Side-chain changes in a minibinder against a DUF2513 domain-containing protein

The binder covers a surface formed mostly by strands and loops of the target, a DUF2513 domain-containing protein from Lactobacillales. Exposed hydrophobic side chains lie there among acidic and basic ones. The 63-residue binder meets this surface mainly with its third strand and first helix. All structures and effects on binding described here are a model's predictions, not measurements.

Target sequence: MKLNVDCVRDLLISCEELPYDSHPTLDYFFGSDVLPNYSKEDISYSMEKLVEAGFIEFKVIRSLGGPSFDGIFLNISWKGHELLDTIRSETVWNKTKDKISNTVGSASIQIIGAVASSISTKLLGL

Starting binder sequence: MYFDARFEDGLWNVYLVRDDGSEEAVMEDLTLKMLLSVYRLLKRKYGDEYPISEEFIRIIRNN

Predicted complex (target, then binder):
């Protein structure tokens, strides 16, 4: 399944809006006002990849049959907060997507974060 | 088969208890707040197939 990078960003924003020590199930995000135009499959896949890459801490339920990602949200990791802070800006985000589209066409979440960080550094004059 | 919650070593564990008496941990090391969220997940995902034990329900009801 192809990763929807806009869903990844908006999912991180939705996680940041949660109260401290809040542990919603995956289905909470299916109904989130931040995520109105994404399928359940996009949200699930985006969460799974953010967890796998270490941006979100999530307690996964042991599968009882069939392939399925589910569980409870724990926290955004420090690495996840750094990513969110670089891609939160619409300016940085649009430039990041344009850079990836014009060069490699698509990228992993780690590469997206690196490109966004580079763009943010240039915008700040560093 | 049914789901059960047990307080072990200061945290909650959730087990699937099978008809032959064997048990499998499906989530481990939960705070009470996490356990409440897991209850909702289990009810939504498996509530038509596997009942949740009366002990587990009592824990939820009392908190």
């Amino acid at each position: 399944m192809k990763l929807n990078v806009d869903c990844v960003r908006d999912l991180l924003i939705s996680c940041e809006e949660l109260p401290y020590d809040s542990h919603p199930t995956l289905d909470y995000f299916f109904g989130s006002d931040v995520l109105p135009n994404y399928s359940k499959e996009d949200i699930s896949y985006s969460m799974e990849k953010l967890v796998e890459a270490g941006f979100i801490e999530f307690k996964v339920i042991r599968s009882l049959g069939g392939p399925s990602f589910d569980g409870i949200f724990l926290n955004i990791s420090w690495k996840g907060h750094e990513l969110l802070d670089t891609i939160r800006s619409e300016t940085v985000w649009n430039k990041t997507k344009d850079k990836i589209s014009n060069t490699v066409g698509s990228a992993s979440i780690q590469i997206i974060g690196a490109v966004a960080s580079s763009i943010s550094t240039k915008l700040l004059g560093l | 088969m049914y789901f059960d919650a047990r307080f072990e070593d200061g945290l909650w564990n959730v087990y699937l208890v099978r008809d032959d008496g064997s048990e499998e941990a499906v989530m481990e090391d939960l705070t009470l707040k996490m356990l409440l969220s897991v209850y909702r997940l289990l009810k939504r995902k498996y509530g038509d197939e596997y009942p949740i034990s009366e002990e587990f329900i009592r824990i939820i009801r009392n908190n």

Each trial mutates the working design, meaning the best so far, and is compared with it. Residues belong to the binder unless marked as the target's.

Trial 1 puts isoleucine in place of both Leu32 and Met34 in the first helix. Leu32 has no stable target contact, while Met34 rests against target His23, Ile72 and Leu74. The variant is predicted to perform far worse than the working design. Ile34 keeps all three partners and Ser37 gains target Ile72, so the contacts do not explain the loss, and neither mutation can be singled out.

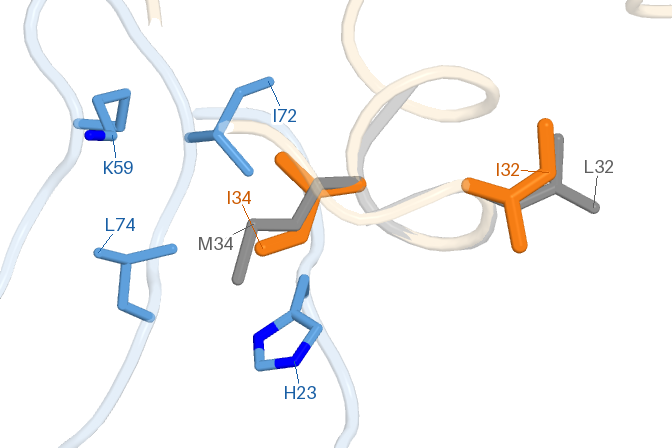
Isoleucines at 32 and 34 with target His23, Lys59, Ile72 and Leu74; old side chains are gray, new ones orange and target residues blue. Here and below, any dashes link polar atoms that lie close in one sampled model; a bond that most other predictions lack is treated as absent in the text.

Trial 2 places leucine at the third-strand position of Met27, which lies against target Lys59 and Ile61. The model expects diminished binding. Leucine touches the same residues, leaving no clear cause, though its branched shape may fit these surroundings less well.

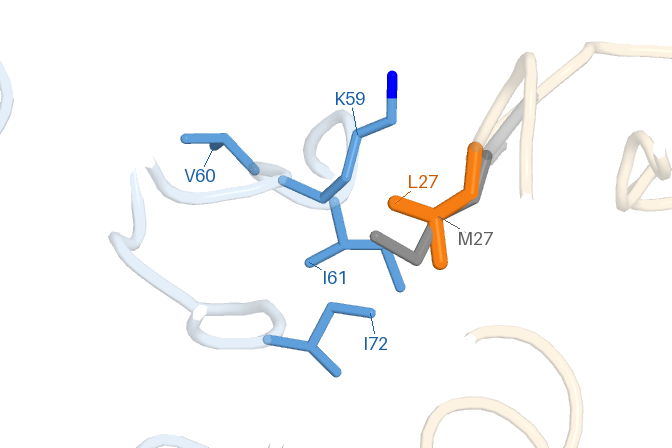
Leucine in place of Met27, with target Lys59, Ile61 and Ile72.

Trial 3 has glycine in place of Val38, a first-helix residue touching target Ile72. This presumably makes an inferior binder. Gly38 hardly reaches that isoleucine, and although Ser37 now meets it, Met34 loses it and Met27 loses target Lys59. Removing the side chain probably loosens the packing in this setting.

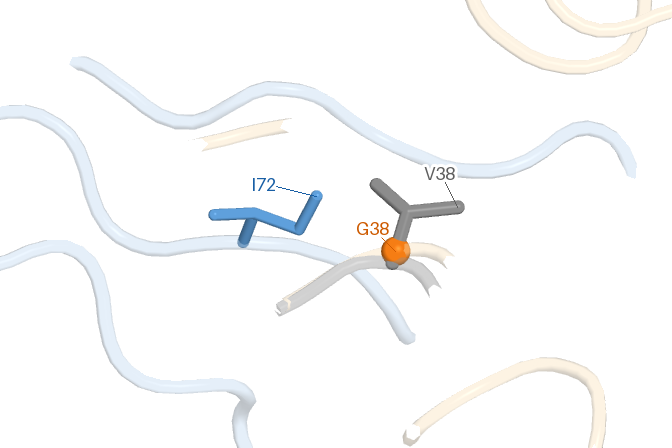
Glycine in place of Val38, with target Ile72.

Trial 4 introduces tryptophan in place of Ala25, whose backbone in the third strand hydrogen-bonds to target Arg62. The variant is predicted to be the weaker binder. The ring lies against the arginine and Met27 gains target Ile72, but the hydrogen bond disappears, perhaps because the bulky ring shifts the arginine.

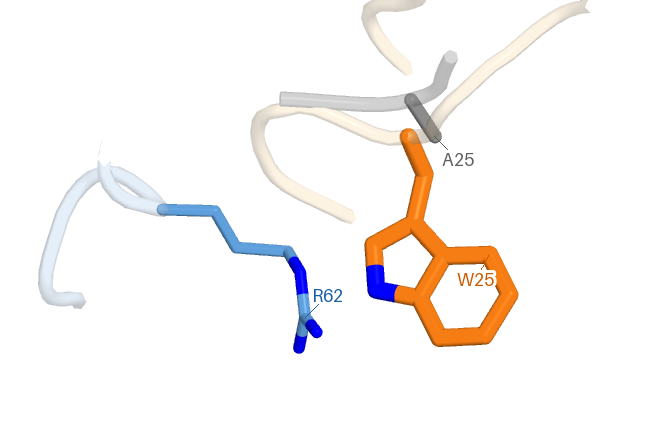
Tryptophan in place of Ala25, with target Arg62.

Trial 5 puts aspartate in place of Arg44, which forms a salt bridge from the first helix to target Asp27. Predicted performance is on par with the working design, which is retained. Asp44 makes no lasting target contact. Since even reversing the charge is tolerated, this bridge probably contributes little, as is common for ion pairs exposed to water.

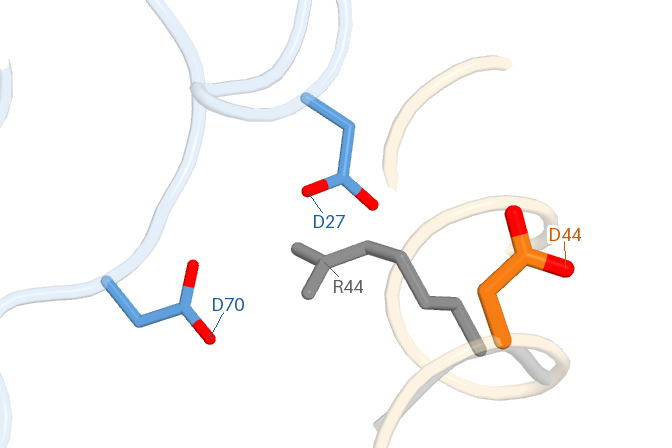
Aspartate in place of Arg44, with target Asp27 and Asp70.

Trial 6 combines methionine in place of Arg44 with tyrosine in place of Leu41, a first-helix residue resting on target Thr25 and Gly71. The model expects greatly diminished binding. Tyr41 touches target Thr25 and Ile61 and hydrogen-bonds to target Asp70, but leaves target Gly71. Met44 still touches target Asp27, without the salt bridge. Given the tolerance at 44, the larger ring at 41 is the likelier cause.

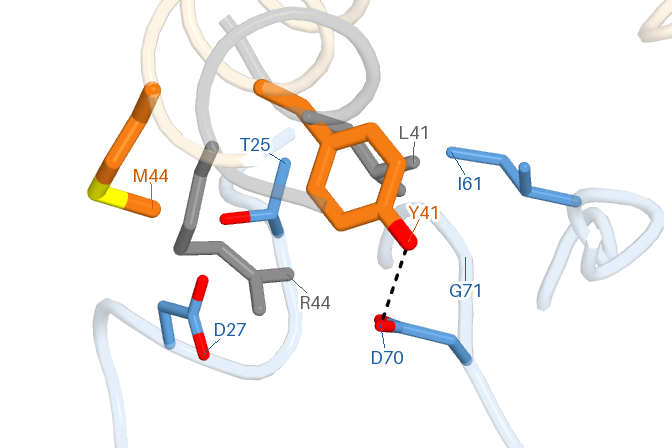
Tyrosine at 41 and methionine at 44, with target Thr25, Asp27, Asp70 and Gly71.

Trial 7 alters the third strand with leucine in place of Ala25, alanine in place of Met27 and asparagine in place of Asp29. The old residues respectively bond to target Arg62, rest on target Lys59 and Ile61, and graze target Lys59. The result is presumably an inferior binder. Leu25 has no stable contact, Ala27 only brushes target Ile61, and Val26 loses its backbone hydrogen bond with target Arg62. A loosened strand may outweigh the contacts gained by the helix.

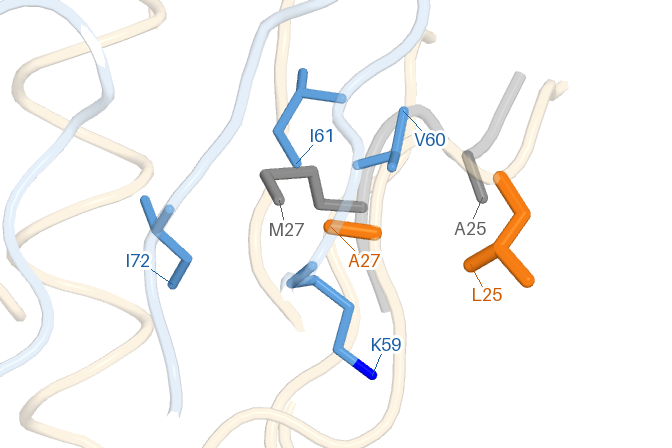
Leucine at 25 and alanine at 27, with target Lys59, Ile61 and Ile72.

Trial 8 uses glutamine in place of Glu24, methionine in place of Val38 and tyrosine in place of Leu42. Glu24 forms a salt bridge with target Arg62, Val38 touches target Ile72, and Leu42 just reaches target Ile61. The variant is predicted to be much the weaker binder. The model cannot place it reliably on the target, so the lost charge and crowding along the helix remain only possible causes.

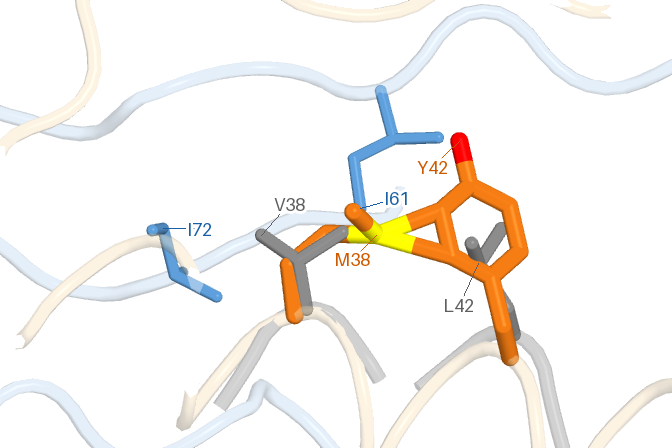
Methionine at 38 and tyrosine at 42, with target Ile61 and Ile72.

Trial 9 puts phenylalanine in place of both Glu28, whose backbone bonds to target Lys59, and Leu41, over target Thr25 and Gly71. Predicted performance is far worse than that of the working design. The backbone bond survives, while Phe41, like tyrosine, trades target Gly71 for target Ile61 and Asp70. The resemblance suggests a poorly fitting ring, although the mutation at 28 may contribute.

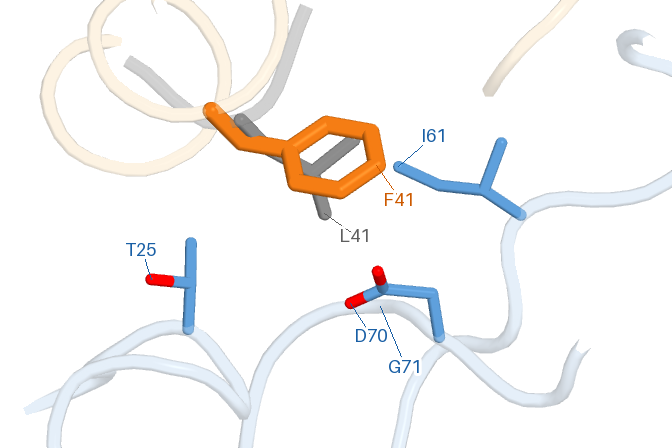
Phenylalanine in place of Leu41, with target Thr25, Ile61, Asp70 and Gly71.

Trial 10 combines leucine in place of Met27, glycine in place of Val38 and valine in place of Leu42. The old side chains respectively touch target Lys59 and Ile61, touch target Ile72, and graze target Ile61. The model expects improved binding, and this becomes the working design. Leu27 now spans target Ile61 and Ile72, while Gly38 and Val42 make only marginal contact. Val26 gains packing with target Arg62, and Ser37 takes over from Met34 at target Ile72.

The mutations at 27 and 38 were each unfavorable alone, so their effects depend on context. Smaller helix residues may let the leucine and the target's isoleucines settle together, but Val42 is never tested separately.

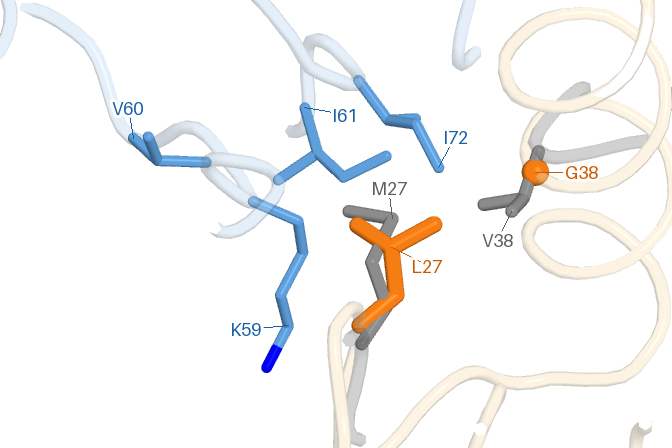
Leucine at 27 and glycine at 38, with target Lys59, Ile61 and Ile72.

Trial 11 has isoleucine in place of Leu27, alanine in place of Gly38 and alanine in place of Leu41. Leu27 spans the two target isoleucines, Gly38 grazes target Ile72, and Leu41 now rests on target Ile61, Asp70 and Gly71. This presumably makes a far inferior binder. Ile27 keeps its partners and adds target Lys59, but Ala41 touches only target Thr25, and Lys45 loses its salt bridge to target Asp70. Underfilling at 41 is a plausible cause.

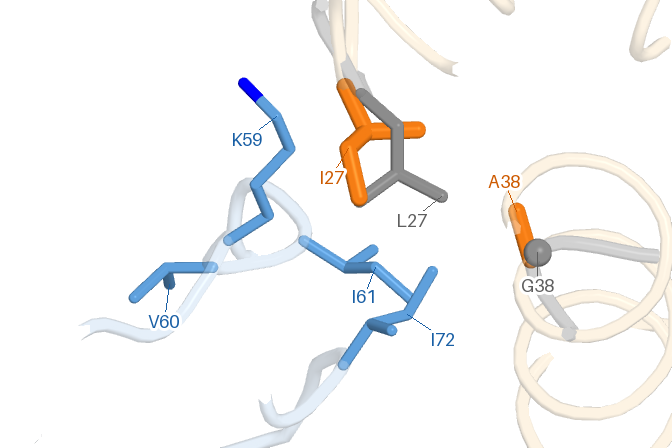
Isoleucine at 27 and alanine at 38, with target Lys59, Ile61 and Ile72.

Trial 12 introduces methionine in place of Leu27, glutamate in place of Met34 and leucine in place of Lys43. Leu27 touches both target isoleucines, Met34 touches target His23 and Leu74, and Lys43 has no regular partner. The variant is predicted to be the weaker binder. Met27 keeps both isoleucines, but Glu34 brings a charge against target Ile72 and Leu74, where shedding its water is probably costly. Lys45 also loses a hydrogen bond to target Ser68.

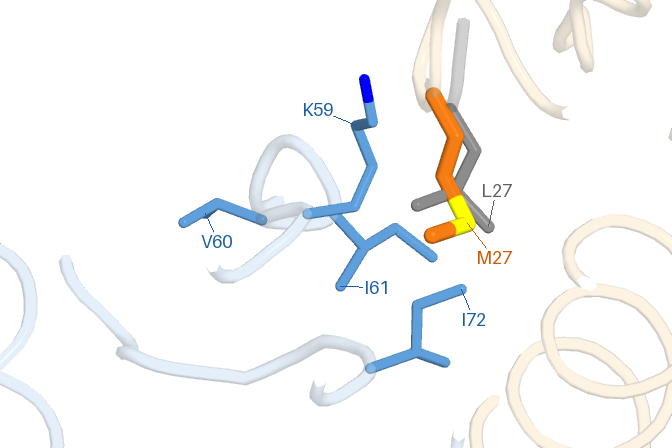
Methionine in place of Leu27, with target Lys59, Ile61 and Ile72.

Trial 13 tests phenylalanine alone in place of Leu41, which contacts target Ile61, Asp70 and Gly71. The variant is predicted to perform far worse, and no dependable binding arrangement emerges. Here the loss belongs to position 41 alone, supporting the inference that the space over the target's glycine suits leucine better than a rigid ring.

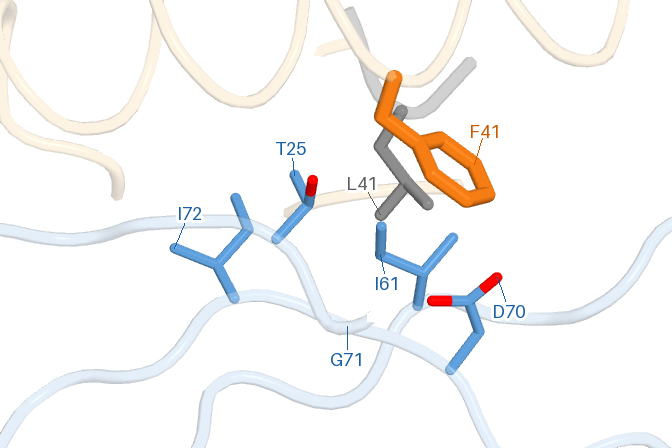
Phenylalanine in place of Leu41, with target Ile61, Asp70, Gly71 and Ile72.

Trial 14 puts glutamine in place of Leu27, glutamate in place of Asp29 and arginine in place of Leu41. Both leucines touch target Ile61, among other residues, while Asp29 only skims target Lys59. The model expects greatly diminished binding and finds no convincing placement. Polar groups at two hydrophobic contact positions probably disrupt the center of the interface.

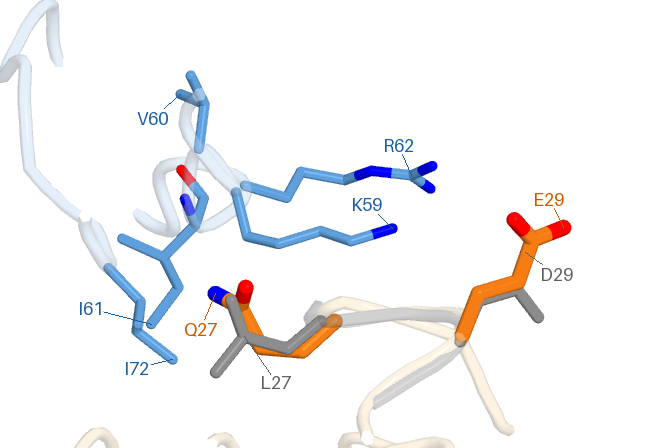
Glutamine at 27 and glutamate at 29, overlaid on the earlier design's pose, with target Lys59, Ile61, Arg62 and Ile72.

Trial 15 has threonine in place of Lys45, which reaches from the first helix to hydrogen-bond with target Ser68 and pair with target Asp70. This presumably makes an inferior binder. Thr45 scarcely touches the aspartate, and Glu28 replaces Glu24 as the salt-bridge partner of target Arg62. Threonine seems to lack the reach and charge needed to hold this target loop.

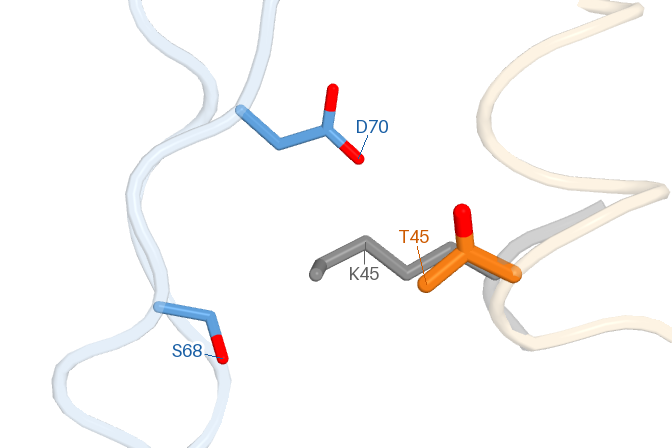
Threonine in place of Lys45, with target Ser68 and Asp70.

Trial 16 pairs isoleucine in place of Met34, which touches target His23 and Leu74, with valine in place of Ile59, a second-helix residue with no stable target contact. The variant is predicted to be the stronger binder and becomes the working design. Ile34 adds target Ile72, although Leu41 loses target Asp70 and Lys45 its bond to target Ser68. Fuller hydrophobic packing may explain the gain, but Val59 could contribute. Ile34 also featured in the unfavorable first trial, with a different companion mutation and different neighbors.

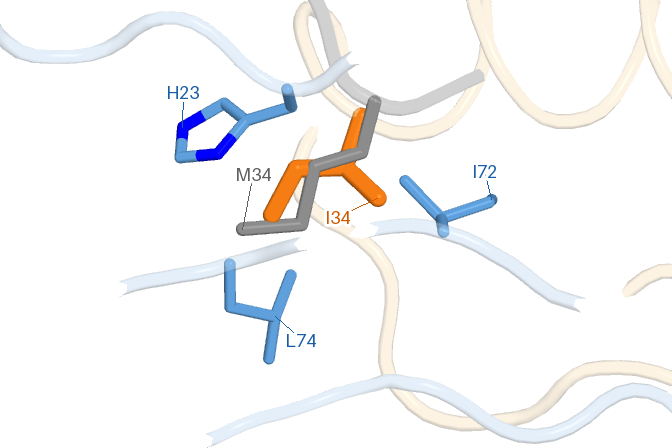
Isoleucine in place of Met34, with target His23, Ile72 and Leu74.

Trial 17 uses glycine in place of Ala25, now barely in contact with target Arg62, and isoleucine in place of Leu27, which spans both target isoleucines. Predicted performance is worse than that of the working design. Lys45 regains target Ser68, but Ile27 loses target Ile72. That loss, or a strand made more flexible by glycine, could be responsible.

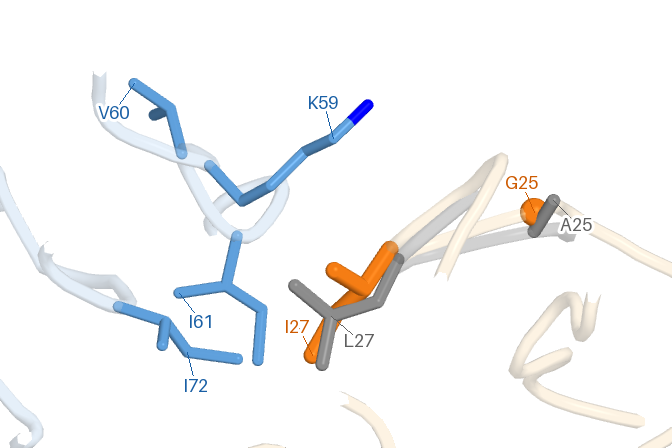
Glycine at 25 and isoleucine at 27, with target Lys59, Ile61 and Ile72.

Trial 18 puts phenylalanine in place of Leu16, a second-strand residue touching target Leu64. The model expects improved binding, and the mutation is kept. Phe16 has the same partner, and Lys45 recovers its hydrogen bond to target Ser68. The broader ring probably encloses the target's leucine more fully, alongside Phe3 and Tyr46.

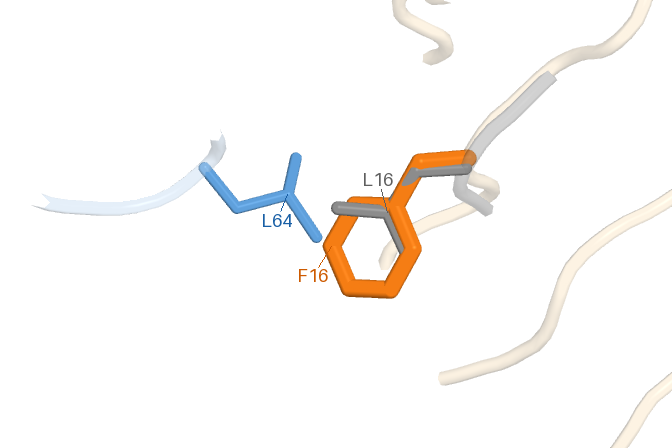
Phenylalanine in place of Leu16, with target Leu64.

This last variant is the best overall and is predicted to bind far better than the start, with a confidently modelled interface. It carries Phe16, Leu27, Ile34, Gly38, Val42 and Val59.

Final binder sequence: MYFDARFEDGLWNVYFVRDDGSEEAVLEDLTLKILLSGYRLVKRKYGDEYPISEEFIRVIRNN

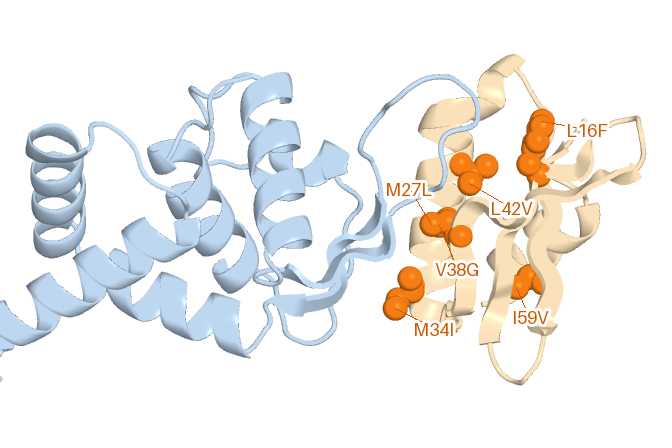
The final complex, with the target pale blue, the binder pale orange and side chains that differ from the start as orange spheres.

Against this target, the predictions favor a closely fitted aliphatic center: leucine at 27 on target Ile61 and Ile72, in combination with small residues at 38 and 42, and leucine at 41 over target Ile61 and Gly71. They also favor a hydrophobic residue at 34 against target His23, Ile72 and Leu74, and phenylalanine at 16 joining the aromatic residues around target Leu64. At the edges, the preferred designs keep the backbone bonds of Val26 and Glu28 to target Arg62 and Lys59, and a long, positive Lys45 for target Ser68 and Asp70, whereas Arg44 appears dispensable.

The predictions disfavor bulk at 25, polar residues at 27 or 34, and aromatic, charged or very small residues at 41, though several of these were tried only in combination. Positions 27, 38 and 42 are best considered together, since mutations that are unfavorable alone can belong to a combination predicted to bind better.